Engineer: This site on arsenate reductase is crowded with lysines and arginines, mixed with glutamates and isoleucines, so a binder has to satisfy charges and cover nonpolar surface side by side.

The target sequence is: MIQIYHNPRCGKSRNCLAFIEQTNKEYEIIPYLTETPSVDELKTLLKKLNIQPVDLVRTKEKIWIENYKGKELTNDQIIEAMANNPILIERPIVIKDGKAIIGRDLDLVASFLD

The starting 80-residue minibinder is: QSALEYFAEEFKKEVEKNRSKLSKELFEKIKKYLYEIAEFLFENNYEDVDPKIAEEFFSKLGFTKEEQKTLEKLIDKYYQ

The two are predicted to dock like this:
Amino acid sequence: MIQIYHNPRCGKSRNCLAFIEQTNKEYEIIPYLTETPSVDELKTLLKKLNIQPVDLVRTKEKIWIENYKGKELTNDQIIEAMANNPILIERPIVIKDGKAIIGRDLDLVASFLD
Amino acid sequence: QSALEYFAEEFKKEVEKNRSKLSKELFEKIKKYLYEIAEFLFENNYEDVDPKIAEEFFSKLGFTKEEQKTLEKLIDKYYQ
């Protein structure tokens, strides 16, 4: 079962979903902007991605620049920021077989799903 | 420094970093309208904006369709 953290307003997220649909594999859409992951779910996701919390943050977002940039934040504080402001979470995220990637490069997505 | 000014300076750095990939005319046009472009990207969450709205915005600033294709690639790289 493939899962995708999907933002339908994001072109990269739509391209990734369209690619997954073309594989004819079973998948589930996670509408993370309205069904927001908890802190614990984000920690699990970061483990599957094998990245640091700050590497999952969309640092060019207005909310980040206005409220968080330039502060010395712990990993837990960064995770809390994403749980409270899900627009900060990089998208799409593709999950398969206990592993995850940020699905913004379709060649990487193809390799990951292969 | 305001959040918009910070964003605009970071976008400017990306434009300058990619100077060699831009025609002289396109580079100068981007520089001329740098703040307007940065404001549009920042205030509208560019990746979420309707492509027709983005096309209309850039066309009003005088960017050709070919220039917009190149500019879009630069903006995509900035958000990577």

How do they meet?

Analyst: Every structure and binding outcome here is computed, not measured. Binder Ala3, Tyr6, Phe7 and Phe42 gather around target Ile65, while binder Tyr78 and Tyr79 rest on target Lys60. Binder Glu43, Glu47 and Asp48 form salt bridges. This design is the reference until a variant beats it.

Engineer: Can the binder variant Asn45→Arg + Tyr79→His out-bind the reference?

Analyst: No, it is predicted to fall short. Loop residue Asn45 originally grazes target Glu61, and Tyr79, in helix 4, lies against target Lys60. The variant has no reliable pose, so its contacts are unknown.

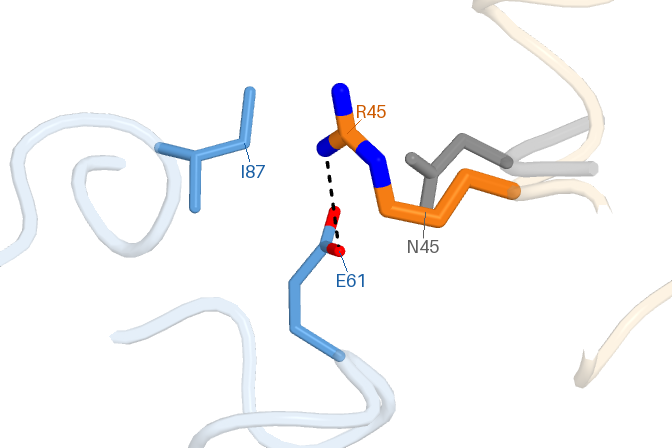
Asn45→Arg near target Glu61 and Ile87, with the old side chain gray, the new one orange and target residues blue. Throughout, dashed lines are the polar contacts of just the one model drawn; a bond that most other predictions lack is treated as absent in the text.

Engineer: Is the binder improved by Glu47→Leu + Tyr78→Met?

Analyst: It appears not; predicted binding worsens greatly, with no dependable pose. Loop residue Glu47 pairs with target Arg58, Arg91 and Arg104, and Tyr78 meets target Lys60 through packing and a backbone hydrogen bond. Leucine cannot form salt bridges, though either mutation could be responsible.

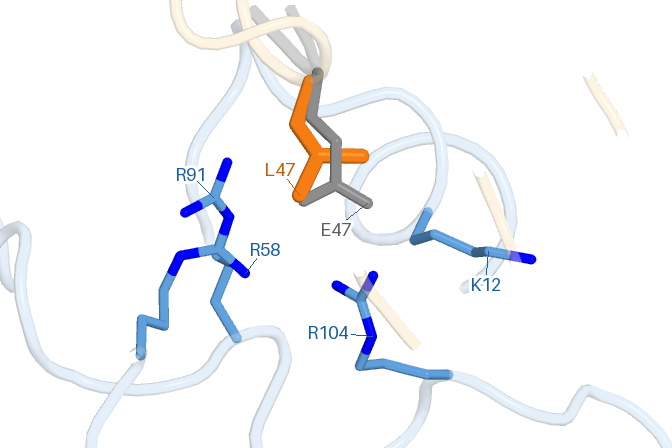
Glu47→Leu, overlaid on the earlier pose, with target Lys12, Arg58, Arg91 and Arg104.

Engineer: Can you tell me whether Phe7→His + Tyr78→Met improves or worsens binding?

Analyst: It worsens predicted binding sharply, leaving the placement uncertain. Helix 1 gets a more polar ring beside target Ile65, and helix 4 loses a ring beside target Lys60. Both changes may weaken packing.

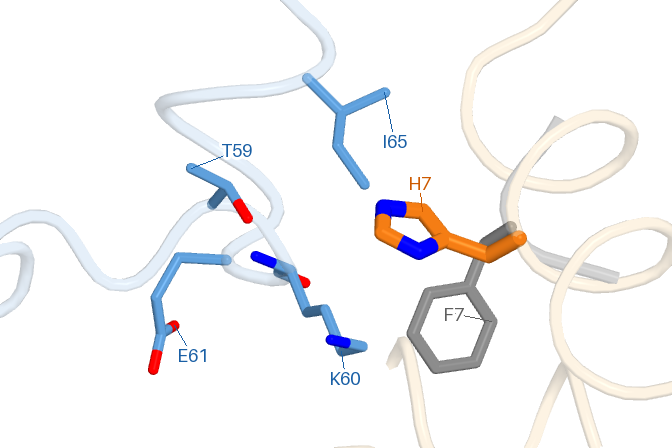
Phe7→His, overlaid on the earlier pose, with target Lys60, Glu61 and Ile65.

Engineer: Say what Val15→Ala does to the interaction.

Analyst: Nothing notable; the modelled interaction holds. Neither side chain at this helix 1 position keeps contact with the target, which may explain the tie. The reference keeps valine.

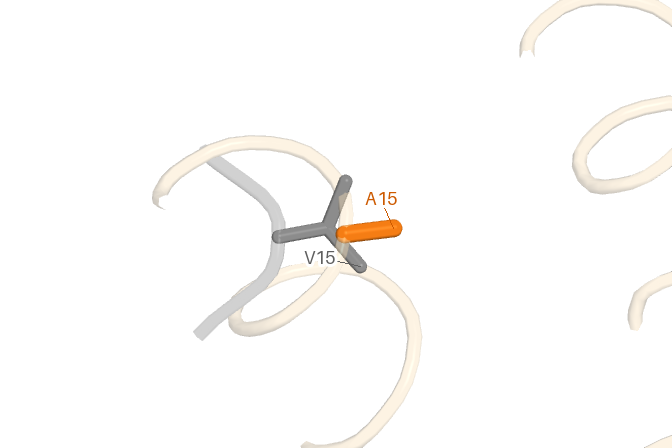
Val15→Ala, with no target residue close enough to draw.

Engineer: Before I put Ala3→Leu + Tyr79→Phe on the order sheet, does it hurt binding?

Analyst: Yes, predicted binding suffers badly, and no clear pose emerges. Ala3 sits against target Ile65, where leucine may be too bulky, while Tyr79 loses its hydroxyl near target Lys60. The two effects cannot be separated.

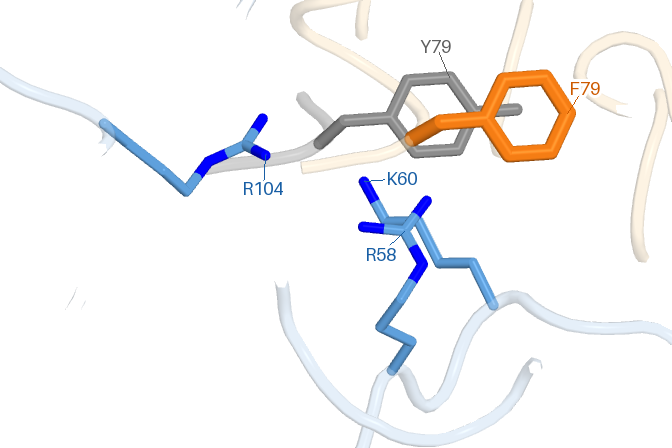
Tyr79→Phe with target Arg58, Lys60 and Arg104.

Engineer: Does Phe42→Trp + Glu43→Thr hurt binding?

Analyst: Yes, severely, in the prediction. In the reference's helix 2, Phe42 touches target Lys62 and Ile65, and Glu43 pairs with that lysine. A larger ring might crowd the patch and threonine removes the charge, but there is no trustworthy pose to check.

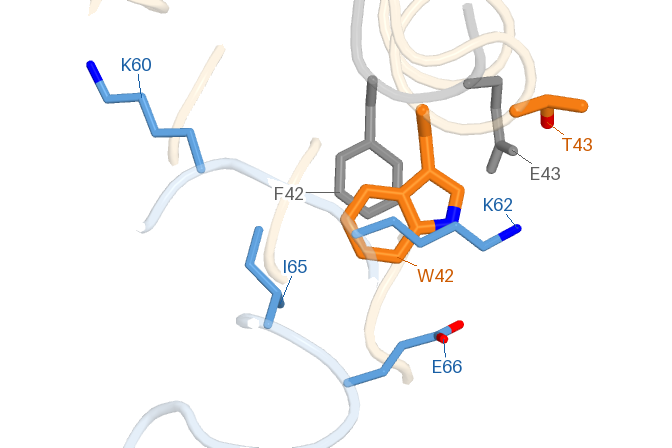
Phe42→Trp + Glu43→Thr with target Lys60, Lys62, Ile65 and Glu66.

Engineer: Can Ala3→Thr + Phe7→Tyr out-bind the reference?

Analyst: No, it is predicted to fall far short, without a settled pose. Both original residues contact target Ile65, and both replacements add a hydroxyl, which may be costly to bury against hydrocarbon.

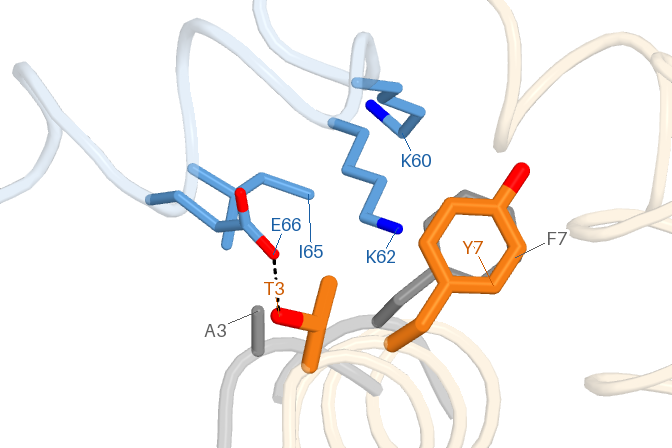
Ala3→Thr + Phe7→Tyr with target Lys60, Lys62, Ile65 and Glu66.

Engineer: Is the binder improved by Ala3→Arg + Glu47→Asn?

Analyst: It appears not; computed binding is much worse and the docking uncertain. A long, charged residue replaces alanine beside target Ile65, and a neutral amide replaces the acid facing the target's arginines. Either could be damaging.

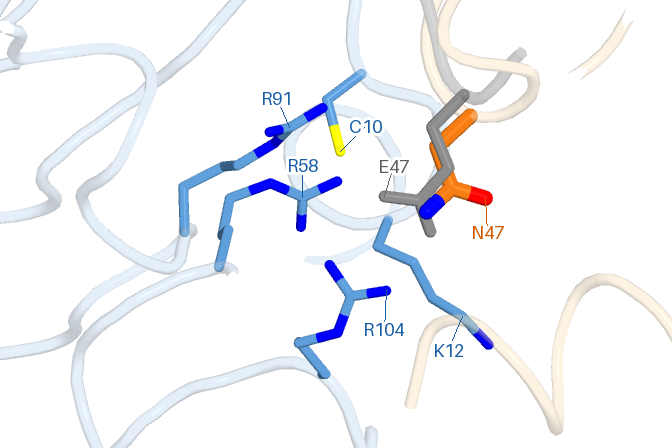
Glu47→Asn, overlaid on the earlier pose, with target Arg58, Arg91 and Arg104.

Engineer: Does Tyr79→Leu improve or worsen binding?

Analyst: It worsens predicted binding. Tyrosine lies against target Lys60, whereas the leucine variant cannot be placed reliably. A flat ring probably supports the long lysine side chain better than a branched one does.

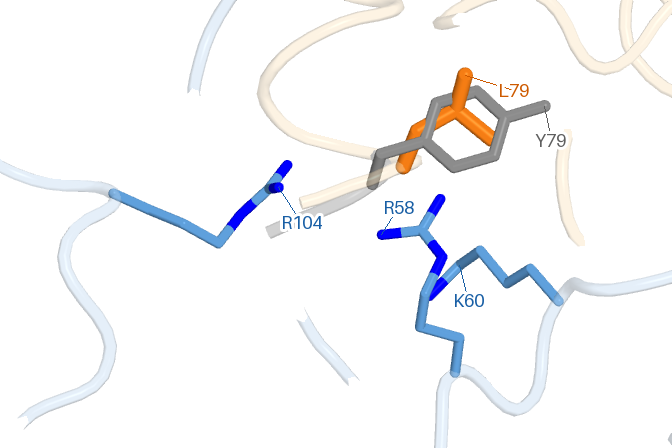
Tyr79→Leu, overlaid on the earlier pose, with target Arg58, Lys60 and Arg104.

Engineer: Say what Glu43→Ile + Tyr78→Arg does to the interaction.

Analyst: It greatly loosens the modelled interaction, leaving no convincing pose. Target Lys62 loses its acidic partner, and a positive charge replaces the ring beside target Lys60. Both plausibly suit this basic surface poorly.

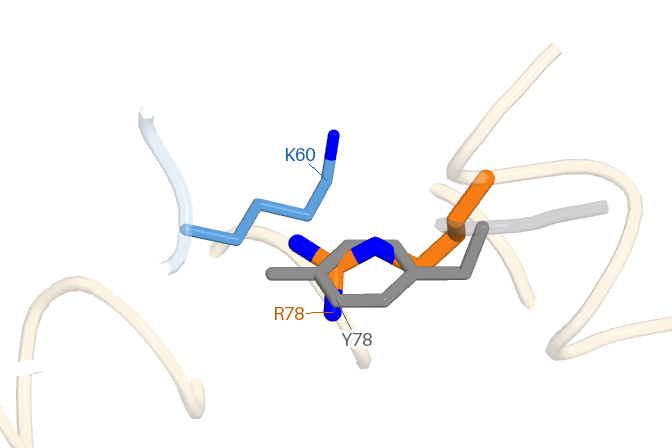
Tyr78→Arg, overlaid on the earlier pose, with target Lys60.

Engineer: Before I order Ser20→Gly + Asn45→Ser, does it hurt binding?

Analyst: No, it is actually predicted to help, and this variant becomes the reference. Where asparagine only brushes target Glu61, the shorter serine forms a hydrogen bond, and binder Glu43 gains packing against target Lys62. Position 20 has no lasting target contact either way, so Ser45 is the likelier contributor, though it is not isolated.

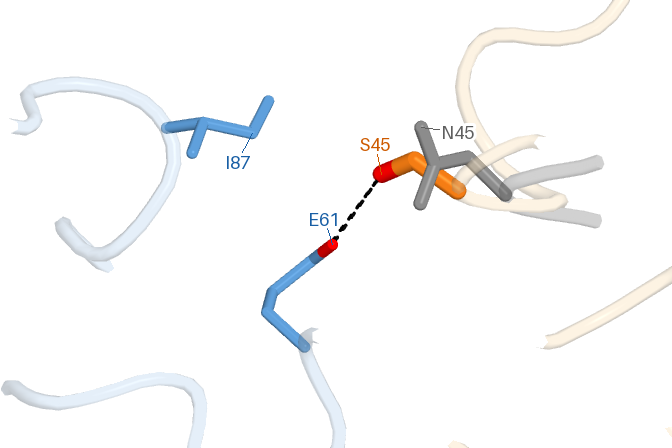
Asn45→Ser with target Glu61 and Ile87.

Engineer: Does Ala3→Ile + Glu43→Trp hurt binding?

Analyst: Yes, predicted binding drops steeply and the pose becomes unreliable. In the reference, Ala3 fits against target Ile65 and Glu66, and Glu43 pairs with target Lys62. Added bulk, lost charge or both could explain it.

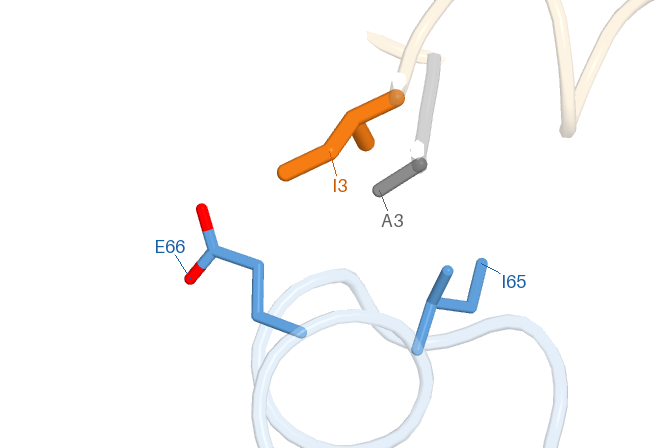
Ala3→Ile with target Ile65 and Glu66.

Engineer: Can Tyr78→Phe out-bind the reference?

Analyst: No, it ties in the prediction. Phenylalanine preserves the packing and backbone hydrogen bond with target Lys60, so the hydroxyl seems dispensable, although binder Glu43 loses its packing against target Lys62. Tyr78 stays.

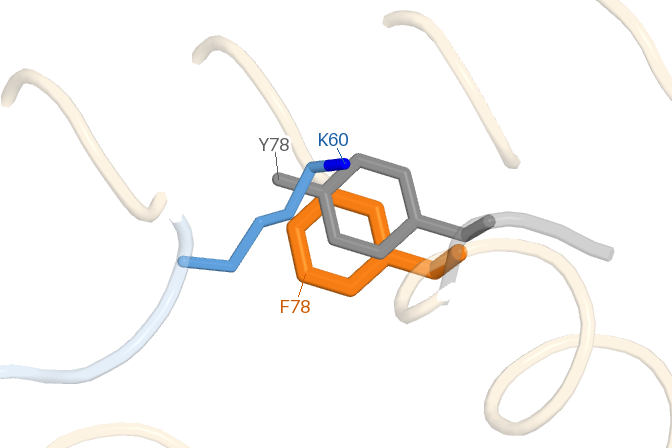
Tyr78→Phe with target Lys60.

Engineer: Is the binder improved by Tyr78→Phe + Gln80→Asn?

Analyst: It appears not; predicted binding worsens. Phe78 still holds target Lys60, and the previously free terminal residue now skims target Arg104. Binder Asp76 gains a salt bridge to target Lys12, but binder Asp48 nears the like-charged target Glu61, and Glu43 again loses packing. Since Tyr78→Phe alone ties, suspicion falls on Asn80.

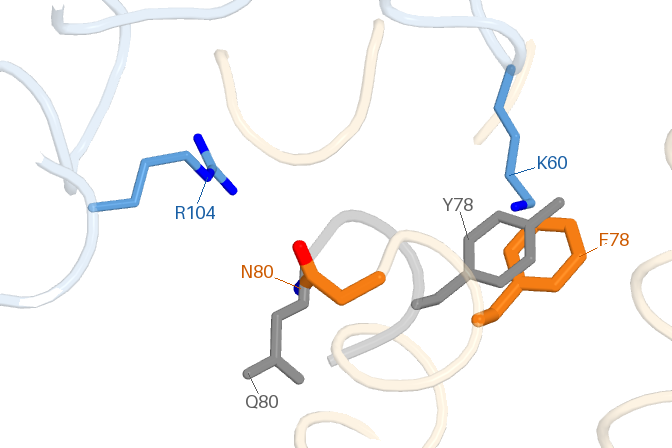
Tyr78→Phe + Gln80→Asn with target Lys60 and Arg104.

Engineer: Can you tell me whether Phe42→Ile + Glu47→Phe improves or worsens binding?

Analyst: It worsens computed binding greatly. Ile42 still touches target Lys62 but no longer Ile65. Phe47 lies against target Arg9, Arg58 and Arg91 without glutamate's salt bridges, and binder Asp48 loses a hydrogen bond to target Asn7. The new packing apparently cannot repay these losses.

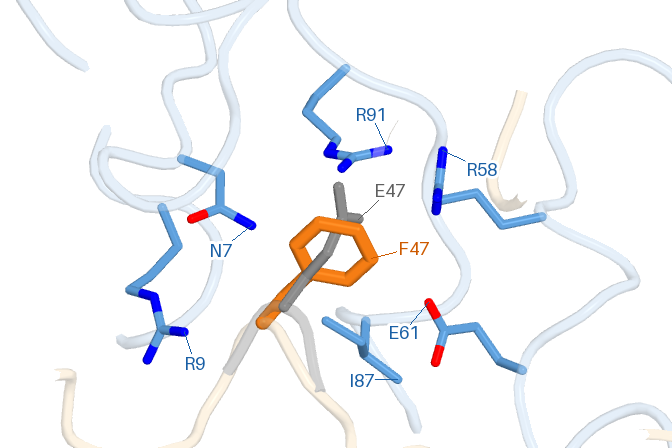
Glu47→Phe, with the old binder overlaid on the new pose, near target Arg9, Arg58 and Arg91.

Engineer: Say what Ala54→Lys does to the interaction.

Analyst: It tightens the predicted interaction and joins the reference. Neither residue at this helix 3 position steadily touches the target, so contacts do not explain the gain.

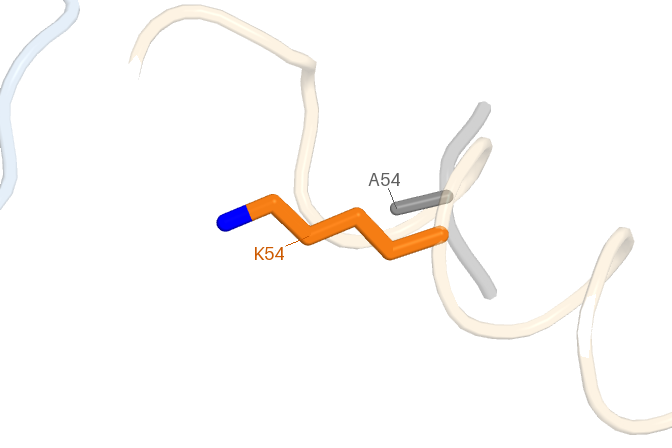
Ala54→Lys, with no target residue close enough to draw.

Engineer: Before I order Glu9→Asp + Gln80→Asn, does it hurt binding?

Analyst: Yes, binding is expected to suffer. Position 9, in helix 1, stays off the interface. Asn80 gains a hydrogen bond to target Arg104, but binder Ala3 loses contact with target Ile65, perhaps outweighing the new bond.

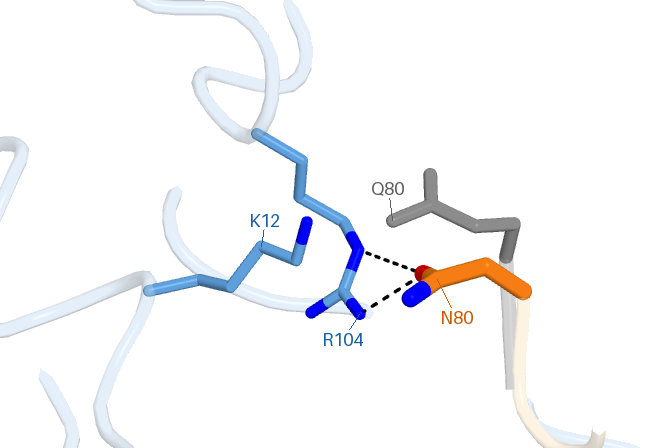
Gln80→Asn with target Lys12 and Arg104.

Engineer: Does Tyr33→Asn + Leu41→Met hurt binding?

Analyst: No, it helps predicted binding greatly, and both mutations enter the reference. Neither helix 2 position holds a target contact before or after, and binder Glu47 even loses its salt bridge to target Arg91. The contacts offer no explanation; altered packing within the binder is one possibility.

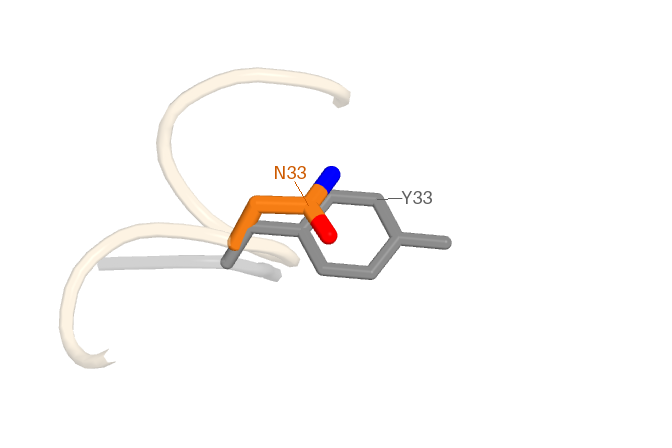
Tyr33→Asn, with no target residue close enough to draw.

Engineer: Can Phe7→Glu out-bind the reference?

Analyst: No, it is predicted to fall far short. Phenylalanine nestles against target Lys60 and Ile65, which glutamate hardly reaches. Binder Tyr6 gains a hydrogen bond to target Lys69, but this spot seems to need nonpolar coverage more than an opposite charge.

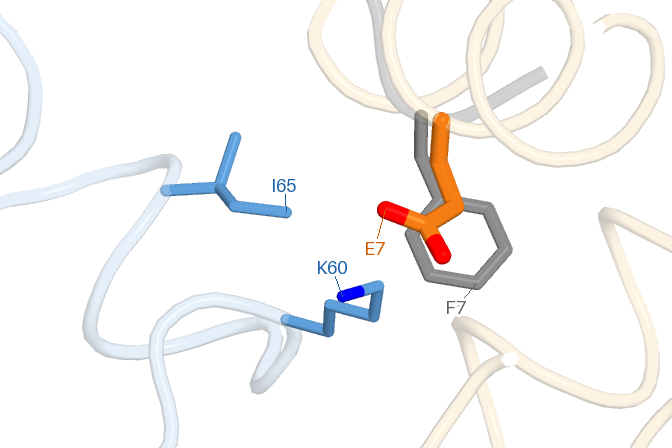
Phe7→Glu with target Lys60 and Ile65.

Engineer: Which design comes out best?

Analyst: The one carrying Ser20→Gly + Tyr33→Asn + Leu41→Met + Asn45→Ser + Ala54→Lys. It is predicted to bind far better than the start, with a confidently modelled interface.

Its sequence is: QSALEYFAEEFKKEVEKNRGKLSKELFEKIKKNLYEIAEFMFENSYEDVDPKIKEEFFSKLGFTKEEQKTLEKLIDKYYQ

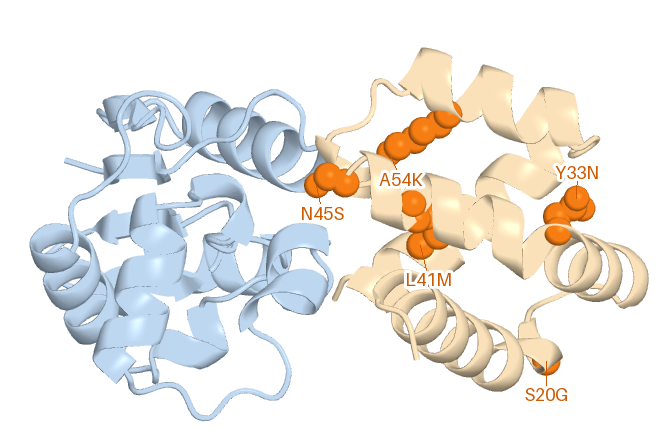
The final complex, with the target pale blue, the binder pale orange and side chains that differ from the start as orange spheres.

Engineer: What does this target want from a binder?

Analyst: The predictions favor nonpolar cover around target Ile65, from a small Ala3 and the rings of Tyr6, Phe7 and Phe42. They favor aromatic residues at binder positions 78 and 79 against target Lys60, with the hydroxyl optional at 78. Acids complete the interface: Glu43 for target Lys62, Glu47 for target Arg58 and Arg104, and Asp48 for target Arg91, while Ser45 offers a hydroxyl to target Glu61.

They disfavor glutamate at binder position 7 and leucine at 79. On the weaker evidence of paired mutations, they also disfavor enlarging Ala3, replacing Phe42, removing the acids at 43 and 47, or shortening Gln80. With the interface preserved, positions outside it are worth varying, since much of the predicted gain arises there.